Engineer: The target is a DUF6894 family protein from Aureimonas altamirensis, with the sequence: MPLYFFHVAGAVTINDDVGTVLADDHAACLTLVQSTAEVVKDAGDKFCPSAEVRASVVDRDGHSLMQLKLTLMPQRSAPSRR

The starting nanobody, numbered sequentially along its chain, is: EVQLVESGGGLVEAGGSLRLSCVASGLTFSSKTMAWFRQVPGQEREFVSHISDNGDTTYYADSVKGRFTISRDNAKNAMYLQMNELKPDDTAVYYCAATYAIFSGGVRPENYPFWGQGTQVTVSS

Predicted structure:
């Protein structure tokens, strides 16, 4: 079973130098989504009022398989002033 | 607002035992790899032990194998370090640390985004 490395950058930084054995690239994708959701949930105040998190999964050979980017951008709707 | 709070430190004679506790709040404890690190003033933080999210996989630094036991109780959001056969060289501030379980934890402080404030352990001759 292949070995995958998961990295997070932005509002939270985590570097994976150990890796996780998973069945295939599909399992790696599901894991990336699930773990990134946990990271954003725990980030709390660090994520508001604006932030970006970039989570990636890399195989044993160093190839980046995919990246998940989550961006919180404030959209201000202010009344017009004359 | 993640908090990791260590307790159980103190002064103990060489050969004695202590049990450290770390209680977590503000995070999903059952999905975290938990670790103990220690630090002597003027030195970098040293890895002591880590434990997987379900408790099934543990890892120890060579200097503490056979003497220290890491454990966790996910119902209490708590992690523990049972320290037996303590030596003066074990004197340090002990830190609780946490990371996301998928990142498998590691032996470097950079692997852990969450930290406690530490508890002092002093082992006298």
């Amino acid at each position: 079973m292949p070995l995958y490395f998961f990295h997070v950058a932005g509002a939270v930084t985590i570097n994976d130098d150990v890796g996780t054995v998973l069945a295939d690239d599909h399992a790696a994708c599901l894991t990336l989504v699930q773990s990134t959701a946990e990271v954003v949930k725990d980030a709390g105040d660090k994520f508001c009022p604006s932030a970006e998190v970039r989570a990636s999964v890399v195989d044993r050979d160093g190839h980046s398989l995919m990246q998940l980017k989550l961006t919180l951008m404030p959209q201000r709707s202010a009344p017009s002033r004359r | 607002e993640v908090q990791l709070v260590e307790s159980g430190g103190g002064l103990v004679e060489a050969g004695g035992s202590l049990r450290l506790s770390c209680v977590a709040s503000g995070l999903t404890f059952s999905s975290k790899t938990m670790a103990w690190f220690r630090q002597v003033p003027g030195q970098e933080r040293e890895f002591v032990s880590h434990i997987s999210d379900n408790g099934d996989t543990t890892y120890y630094a060579d200097s503490v194998k056979g003497r220290f036991t890491i454990s966790r109780d996910n119902a209490k959001n708590a992690m523990y370090l049972q320290m037996n056969e303590l030596k003066p060289d074990d004197t340090a501030v002990y830190y609780c640390a946490a990371t996301y379980a998928i990142f498998s934890g590691g032996v470097r402080p950079e692997n852990y985004p969450f930290w406690g404030q530490g508890t002092q352990v002093t082992v006298s001759s």

Analyst: All structures and binding effects here are computational predictions, with no experimental measurements behind them.

Engineer: What does G105->E/N111->Q do? In the binder's CDR3, G105 grazes target V18, and N111 hydrogen-bonds to target D17 and the N15 backbone.

Analyst: It ranks worse than the start, which remains the working design. No reliable pose emerges. A glutamate near this acidic target loop may be unfavorable, but the two substitutions cannot be separated.

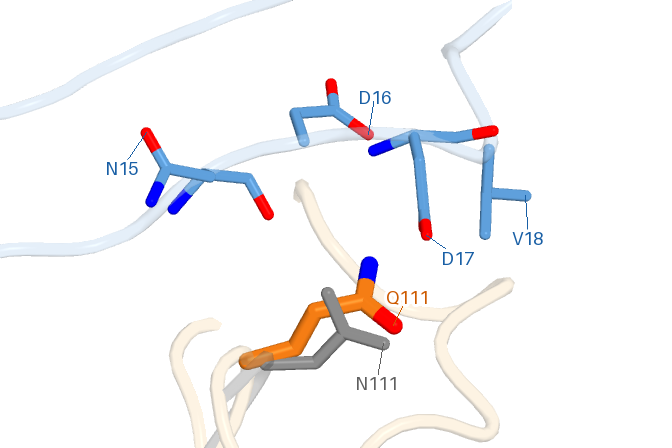
N111->Q near target N15, D16, D17 and V18, with the mutant overlaid on the earlier pose (old side chain gray, new orange, target blue). Dashes in these pictures mark polar contacts in a single prediction; some don't hold up in repeat predictions, and the text doesn't count them.

Engineer: And T99->E/F103->Y/N111->D? Besides N111's hydrogen bonds, that involves T99, which brushes target I14, and F103, which rests on target F6, V8 and I14.

Analyst: This mutant scores below the start, and its pose is uncertain. Added negative charge is a plausible cause, especially with D111 replacing a partner of target D17.

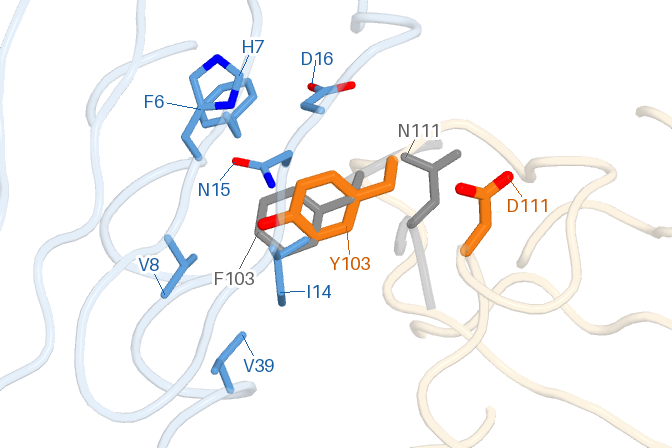
F103->Y/N111->D near target F6, V8, I14, N15 and D16.

Engineer: What about Y100->F/G106->Q? In CDR3, Y100 lies against target I14, E38 and V39, and both touches and hydrogen-bonds to D42. G106 skims target V18.

Analyst: It is expected to be a much stronger binder and becomes the working design. F100 keeps I14, E38 and V39 but leaves D42, which binder L27 and K32 now pack against. Q106 hydrogen-bonds to target D16 and the D17 backbone. Either the freed space around D42 or the new polar contacts could account for the gain.

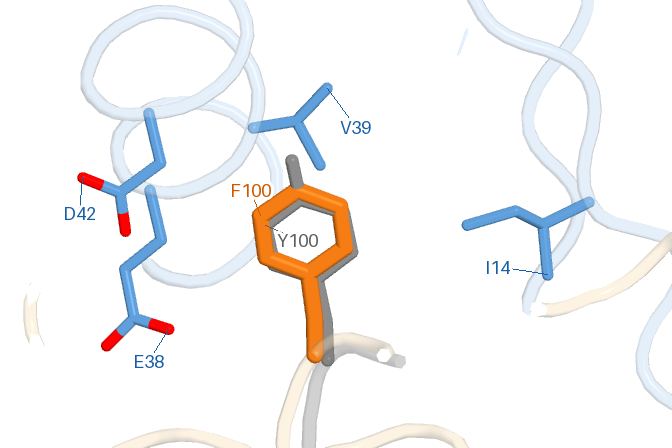
Y100->F beside target I14, E38, V39 and D42.

Engineer: How does F103->Y fare alone? The ring now contacts target F6, V8, I14 and D16.

Analyst: It ranks better and is carried forward. Y103 loses V8 but keeps the other contacts and hydrogen-bonds to the F6 backbone. Its hydroxyl probably anchors the ring to that target strand, outweighing some packing lost by binder I102.

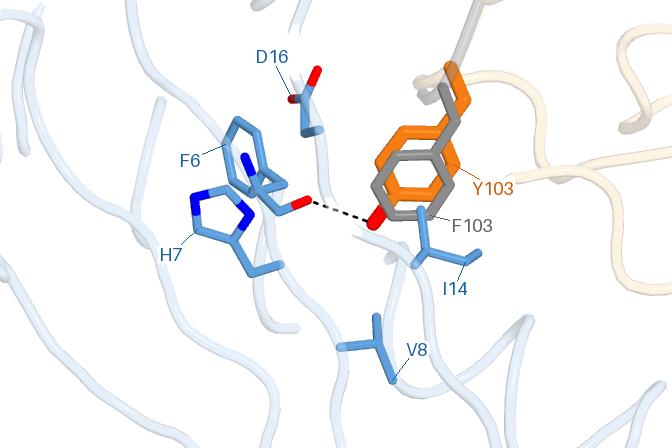
F103->Y among target F6, H7, V8, I14 and D16.

Engineer: Take S31->N/P113->R. In CDR1, S31 hydrogen-bonds to target E38, while P113 in CDR3 sits against target I14.

Analyst: That scores far below the working design. N31 touches E38 without the hydrogen bond, and R113 leaves I14 and approaches target K46. Repulsion between those positive charges and lost hydrophobic contact may both contribute.

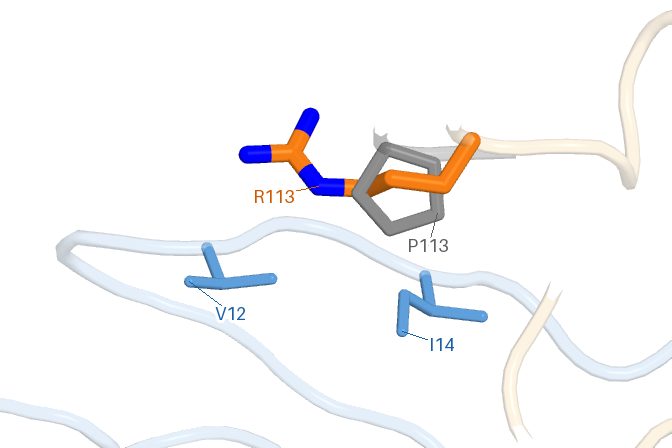
P113->R near target V12 and I14.

Engineer: And K32->F/G105->A/Q106->R? Binder K32 forms salt bridges with target E38 and D42. G105 grazes target V18, which Q106 packs against while hydrogen-bonding to D16.

Analyst: A much weaker binder is expected, with no dependable pose. Phenylalanine cannot pair with those two acids, a likely cost, though the other substitutions may share responsibility.

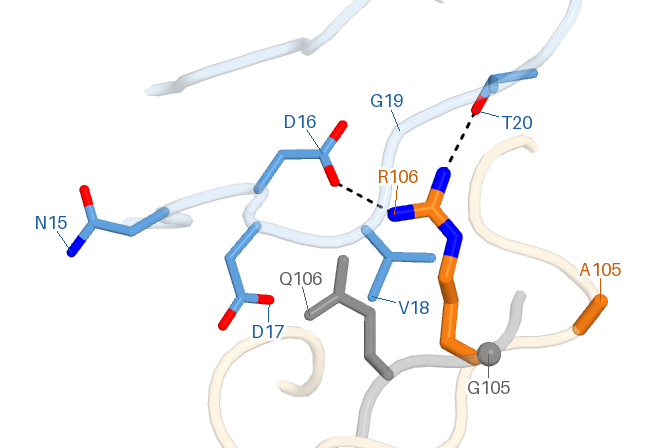
Q106->R/G105->A beside the target loop from N15 to T20.

Engineer: What about Q106->R/R108->N? Q106 contacts target D16 and V18, and R108, also in CDR3, has a salt bridge to target D17.

Analyst: The pair ranks far worse. R106 gains a salt bridge to D16 and a hydrogen bond to the target's G19 backbone, while N108 only hydrogen-bonds to D17. The new contacts apparently cannot replace the charge pairing at 108, although neither substitution is isolated.

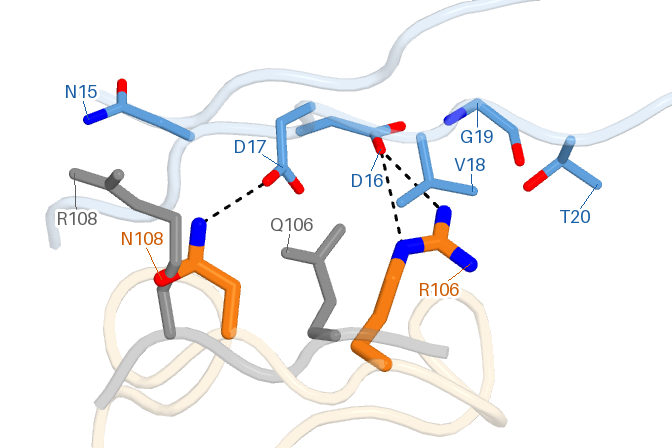
Q106->R/R108->N along the target loop, including D16, D17 and G19.

Engineer: What does K32->R do, given lysine's salt bridges to target E38 and D42 and its packing against D42?

Analyst: It scores far below the working design. Both salt bridges survive, but the packing goes, as do contacts from binder L27 and T28 to D42 and from S31 to E38. The broader arginine tip seems to disturb CDR1's fit, so charge alone is insufficient.

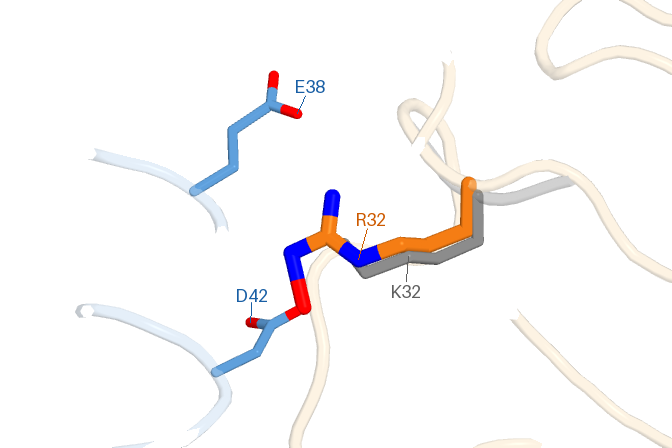
K32->R facing target E38 and D42.

Engineer: Consider S104->D/N111->M. Binder S104 now only skims target V18, and N111 touches target I14 and hydrogen-bonds to the N15 backbone.

Analyst: This mutant is expected to be a far weaker binder. D104 finds no lasting partner. M111 lies against I14, N15 and D16 without the hydrogen bond, which extra packing may be unable to replace. The added acid could also hurt.

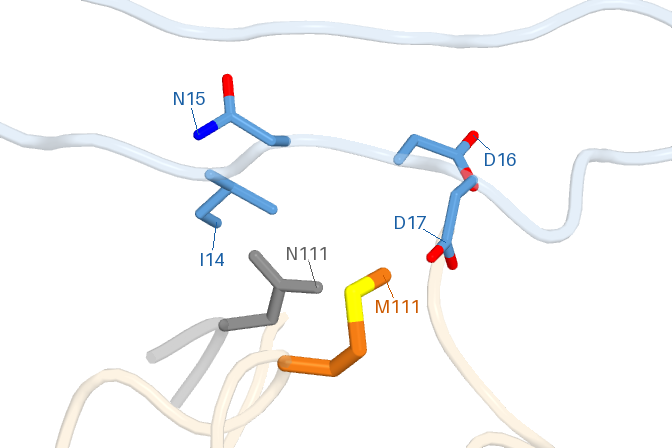
N111->M beside target I14, N15, D16 and D17.

Engineer: And K32->E/S104->M/E110->P? K32 pairs with target E38 and D42, while S104 and E110 brush target V18 and T13, respectively.

Analyst: It ranks far worse. M104 and P110 remain marginal, but E32 puts negative charge beside D42, and binder T28 and S31 lose hydrogen bonds. Turning attraction into repulsion is the likeliest explanation.

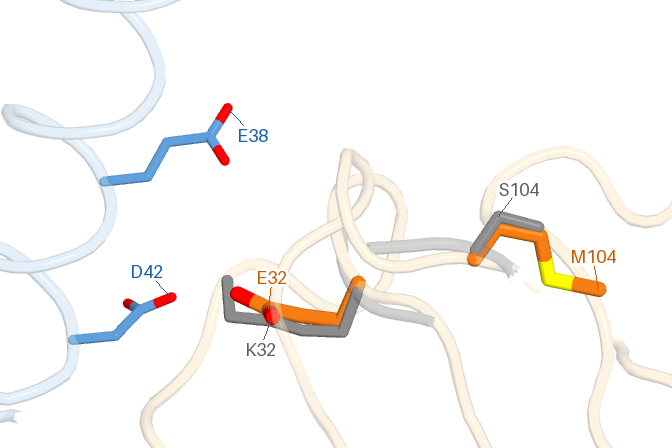
K32->E/S104->M, with target E38 and D42 drawn.

Engineer: How about S31->T/P113->M/F114->R? S31 hydrogen-bonds to target E38, P113 contacts target I14, and F114 in CDR3 rests on target D42 and A43.

Analyst: It scores below the working design. T31 keeps the hydrogen bond, but M113 loses I14. R114 bonds to the D42 backbone and forms a salt bridge with target D45, yet sits near K46. Lost packing and that repulsion probably outweigh the gains.

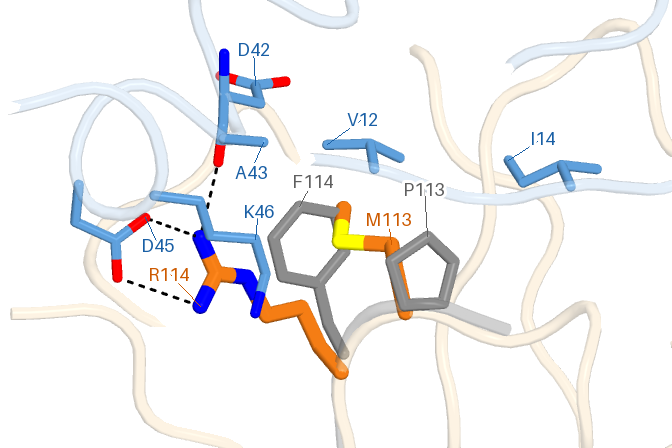
F114->R/P113->M near target I14, D42, A43, D45 and K46.

Engineer: What happens with T33->V/S104->N/N111->Q? T33 in CDR1 has no persistent contact, S104 grazes target V18, and N111 contacts target I14 and the N15 backbone.

Analyst: A stronger binder is expected, and this becomes the working design. V33 and N104 add no contacts. Q111 keeps its predecessor's and adds a hydrogen bond to target D17, whose backbone Q106 also engages again. Glutamine's longer reach may explain the gain, but it is not isolated, and it ranked worse alongside G105->E.

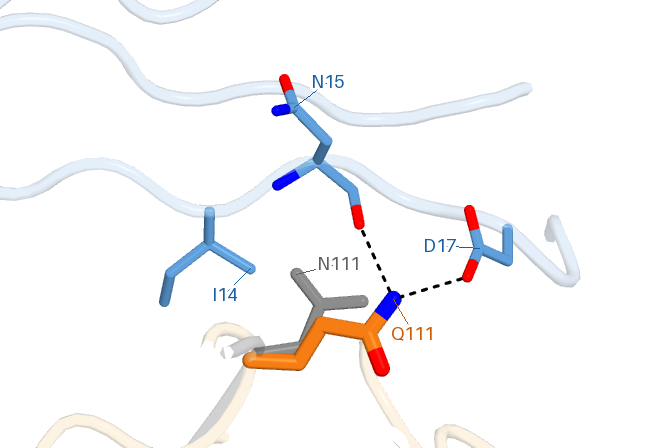
N111->Q beside target I14, N15 and D17.

Engineer: And K32->N/Y103->H/Q111->H? Binder K32 pairs with target E38 and D42, Y103 hydrogen-bonds to the target's F6 backbone, and Q111 to its N15 backbone and D17.

Analyst: The mutant ranks far worse, and its placement is unreliable. Losing lysine's charge while reshaping two hydrogen-bonding side chains may remove too many anchors.

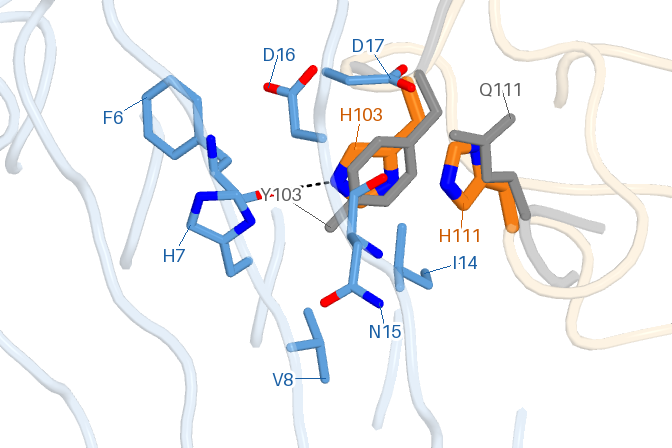
Y103->H/Q111->H near target F6, I14, N15 and D17.

Engineer: What about R108->P, at the salt bridge to target D17?

Analyst: It scores far below the working design. P108 makes no lasting contact, and binder Q106, Q111 and F114 each lose one. This supports a role for the salt bridge, though proline may also distort CDR3.

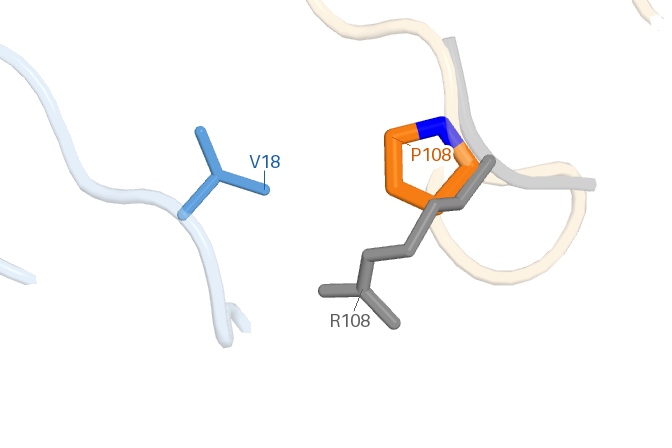
R108->P near target V18, with the old binder overlaid on the new pose.

Engineer: Take N104->R/F114->Y. N104 skims target V18, and F114 packs against target D42 and A43.

Analyst: That is expected to be a much weaker binder. R104 finds no partner, Y114 only brushes D42 and A43, and binder L27 and Q111 lose packing. The hydroxyl may spoil the ring's fit, though arginine could contribute.

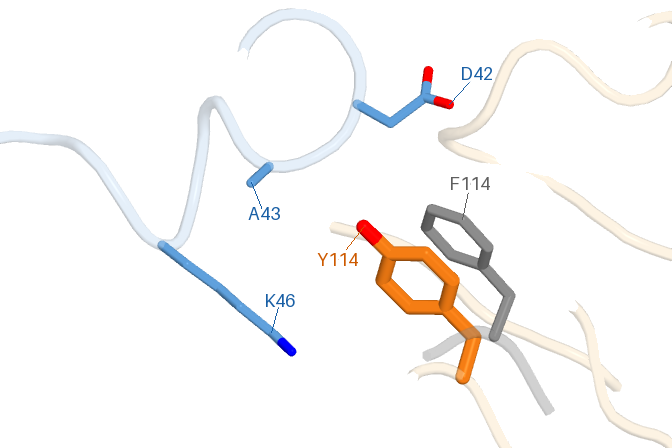
F114->Y near target D42, A43 and K46.

Engineer: What does S31->G do to a position that hydrogen-bonds to target E38?

Analyst: It ranks about level, so the working design keeps serine. The hydrogen bond disappears, along with binder K32's salt bridge to E38. The contacts do not explain this tolerance, but those two interactions appear dispensable.

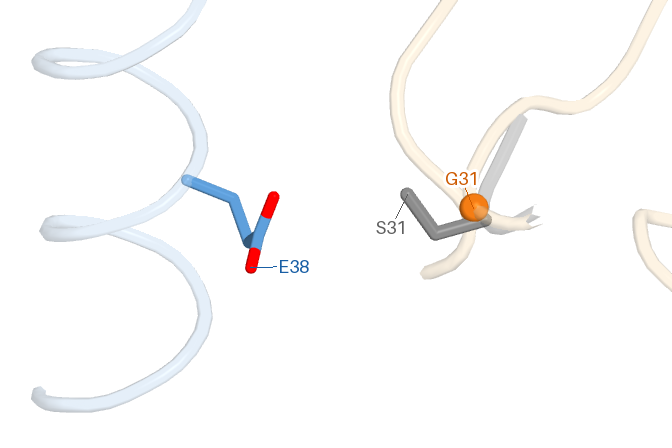
S31->G beside target E38.

Engineer: And Q111->I? The glutamine touches target I14 and hydrogen-bonds to the N15 backbone and D17.

Analyst: It ranks far worse. I111 merely grazes target I14, N15 and D16, and binder Q106 loses its backbone hydrogen bond. A branched hydrocarbon probably lacks both the reach and the hydrogen-bond donor this spot favors.

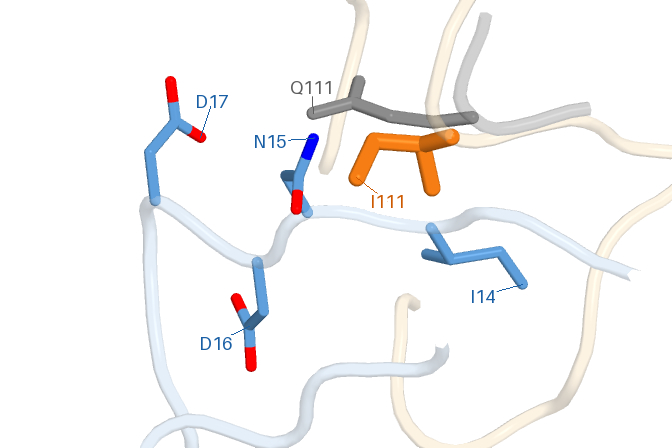
Q111->I beside target I14, N15, D16 and D17.

Engineer: How does L27->S/T28->I/Y103->E fare? In CDR1, L27 contacts target D42 and T28 hydrogen-bonds to target K41. Y103 bonds to the target's F6 backbone and rests on I14 and D16.

Analyst: It scores far below the working design, without a trustworthy pose. An acid replacing the ring near D16 is a plausible cause, as is disruption of CDR1.

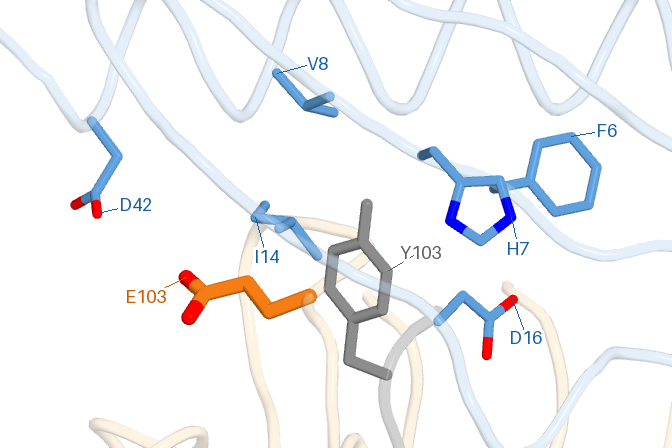
Y103->E near target F6, V8, I14 and D16.

Engineer: Which design is best overall?

Analyst: The one carrying T33->V/Y100->F/F103->Y/S104->N/G106->Q/N111->Q. It ranks far better than the start and has a confidently predicted interface. Its sequence is: EVQLVESGGGLVEAGGSLRLSCVASGLTFSSKVMAWFRQVPGQEREFVSHISDNGDTTYYADSVKGRFTISRDNAKNAMYLQMNELKPDDTAVYYCAATFAIYNGQVRPEQYPFWGQGTQVTVSS

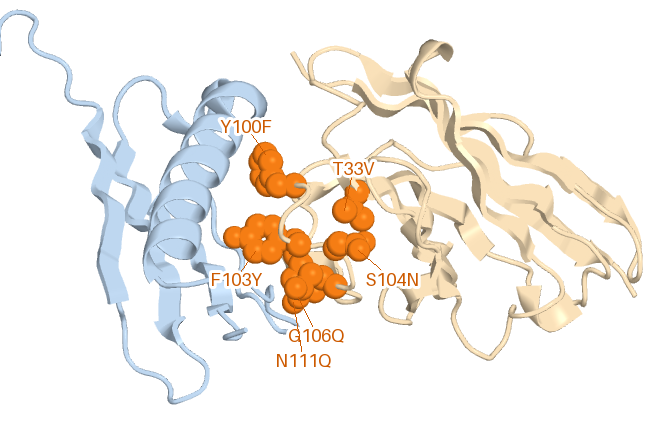
The final complex, with the target pale blue, the binder pale orange and the substituted side chains as orange spheres.

Engineer: So what does this target want from a binder?

Analyst: The predictions favor hydrophobic packing around target I14, flanked by partners for its acidic residues. Binder F100 and P113 cover I14, I102 contacts target F6 and S35, and Y103 combines ring packing with a hydrogen bond to the F6 backbone. Along the target's N15 to V18 loop, they favor arginine at 108 and glutamines at 106 and 111. On the helix, they favor lysine specifically at 32, with L27 and F114 packing against target D42.

They argue against added acids near D16, D17 or D42, positive charge near K46, and hydrophobic replacements at 111. These preferences are clearest at 32, 103, 108 and 111, where single substitutions support them.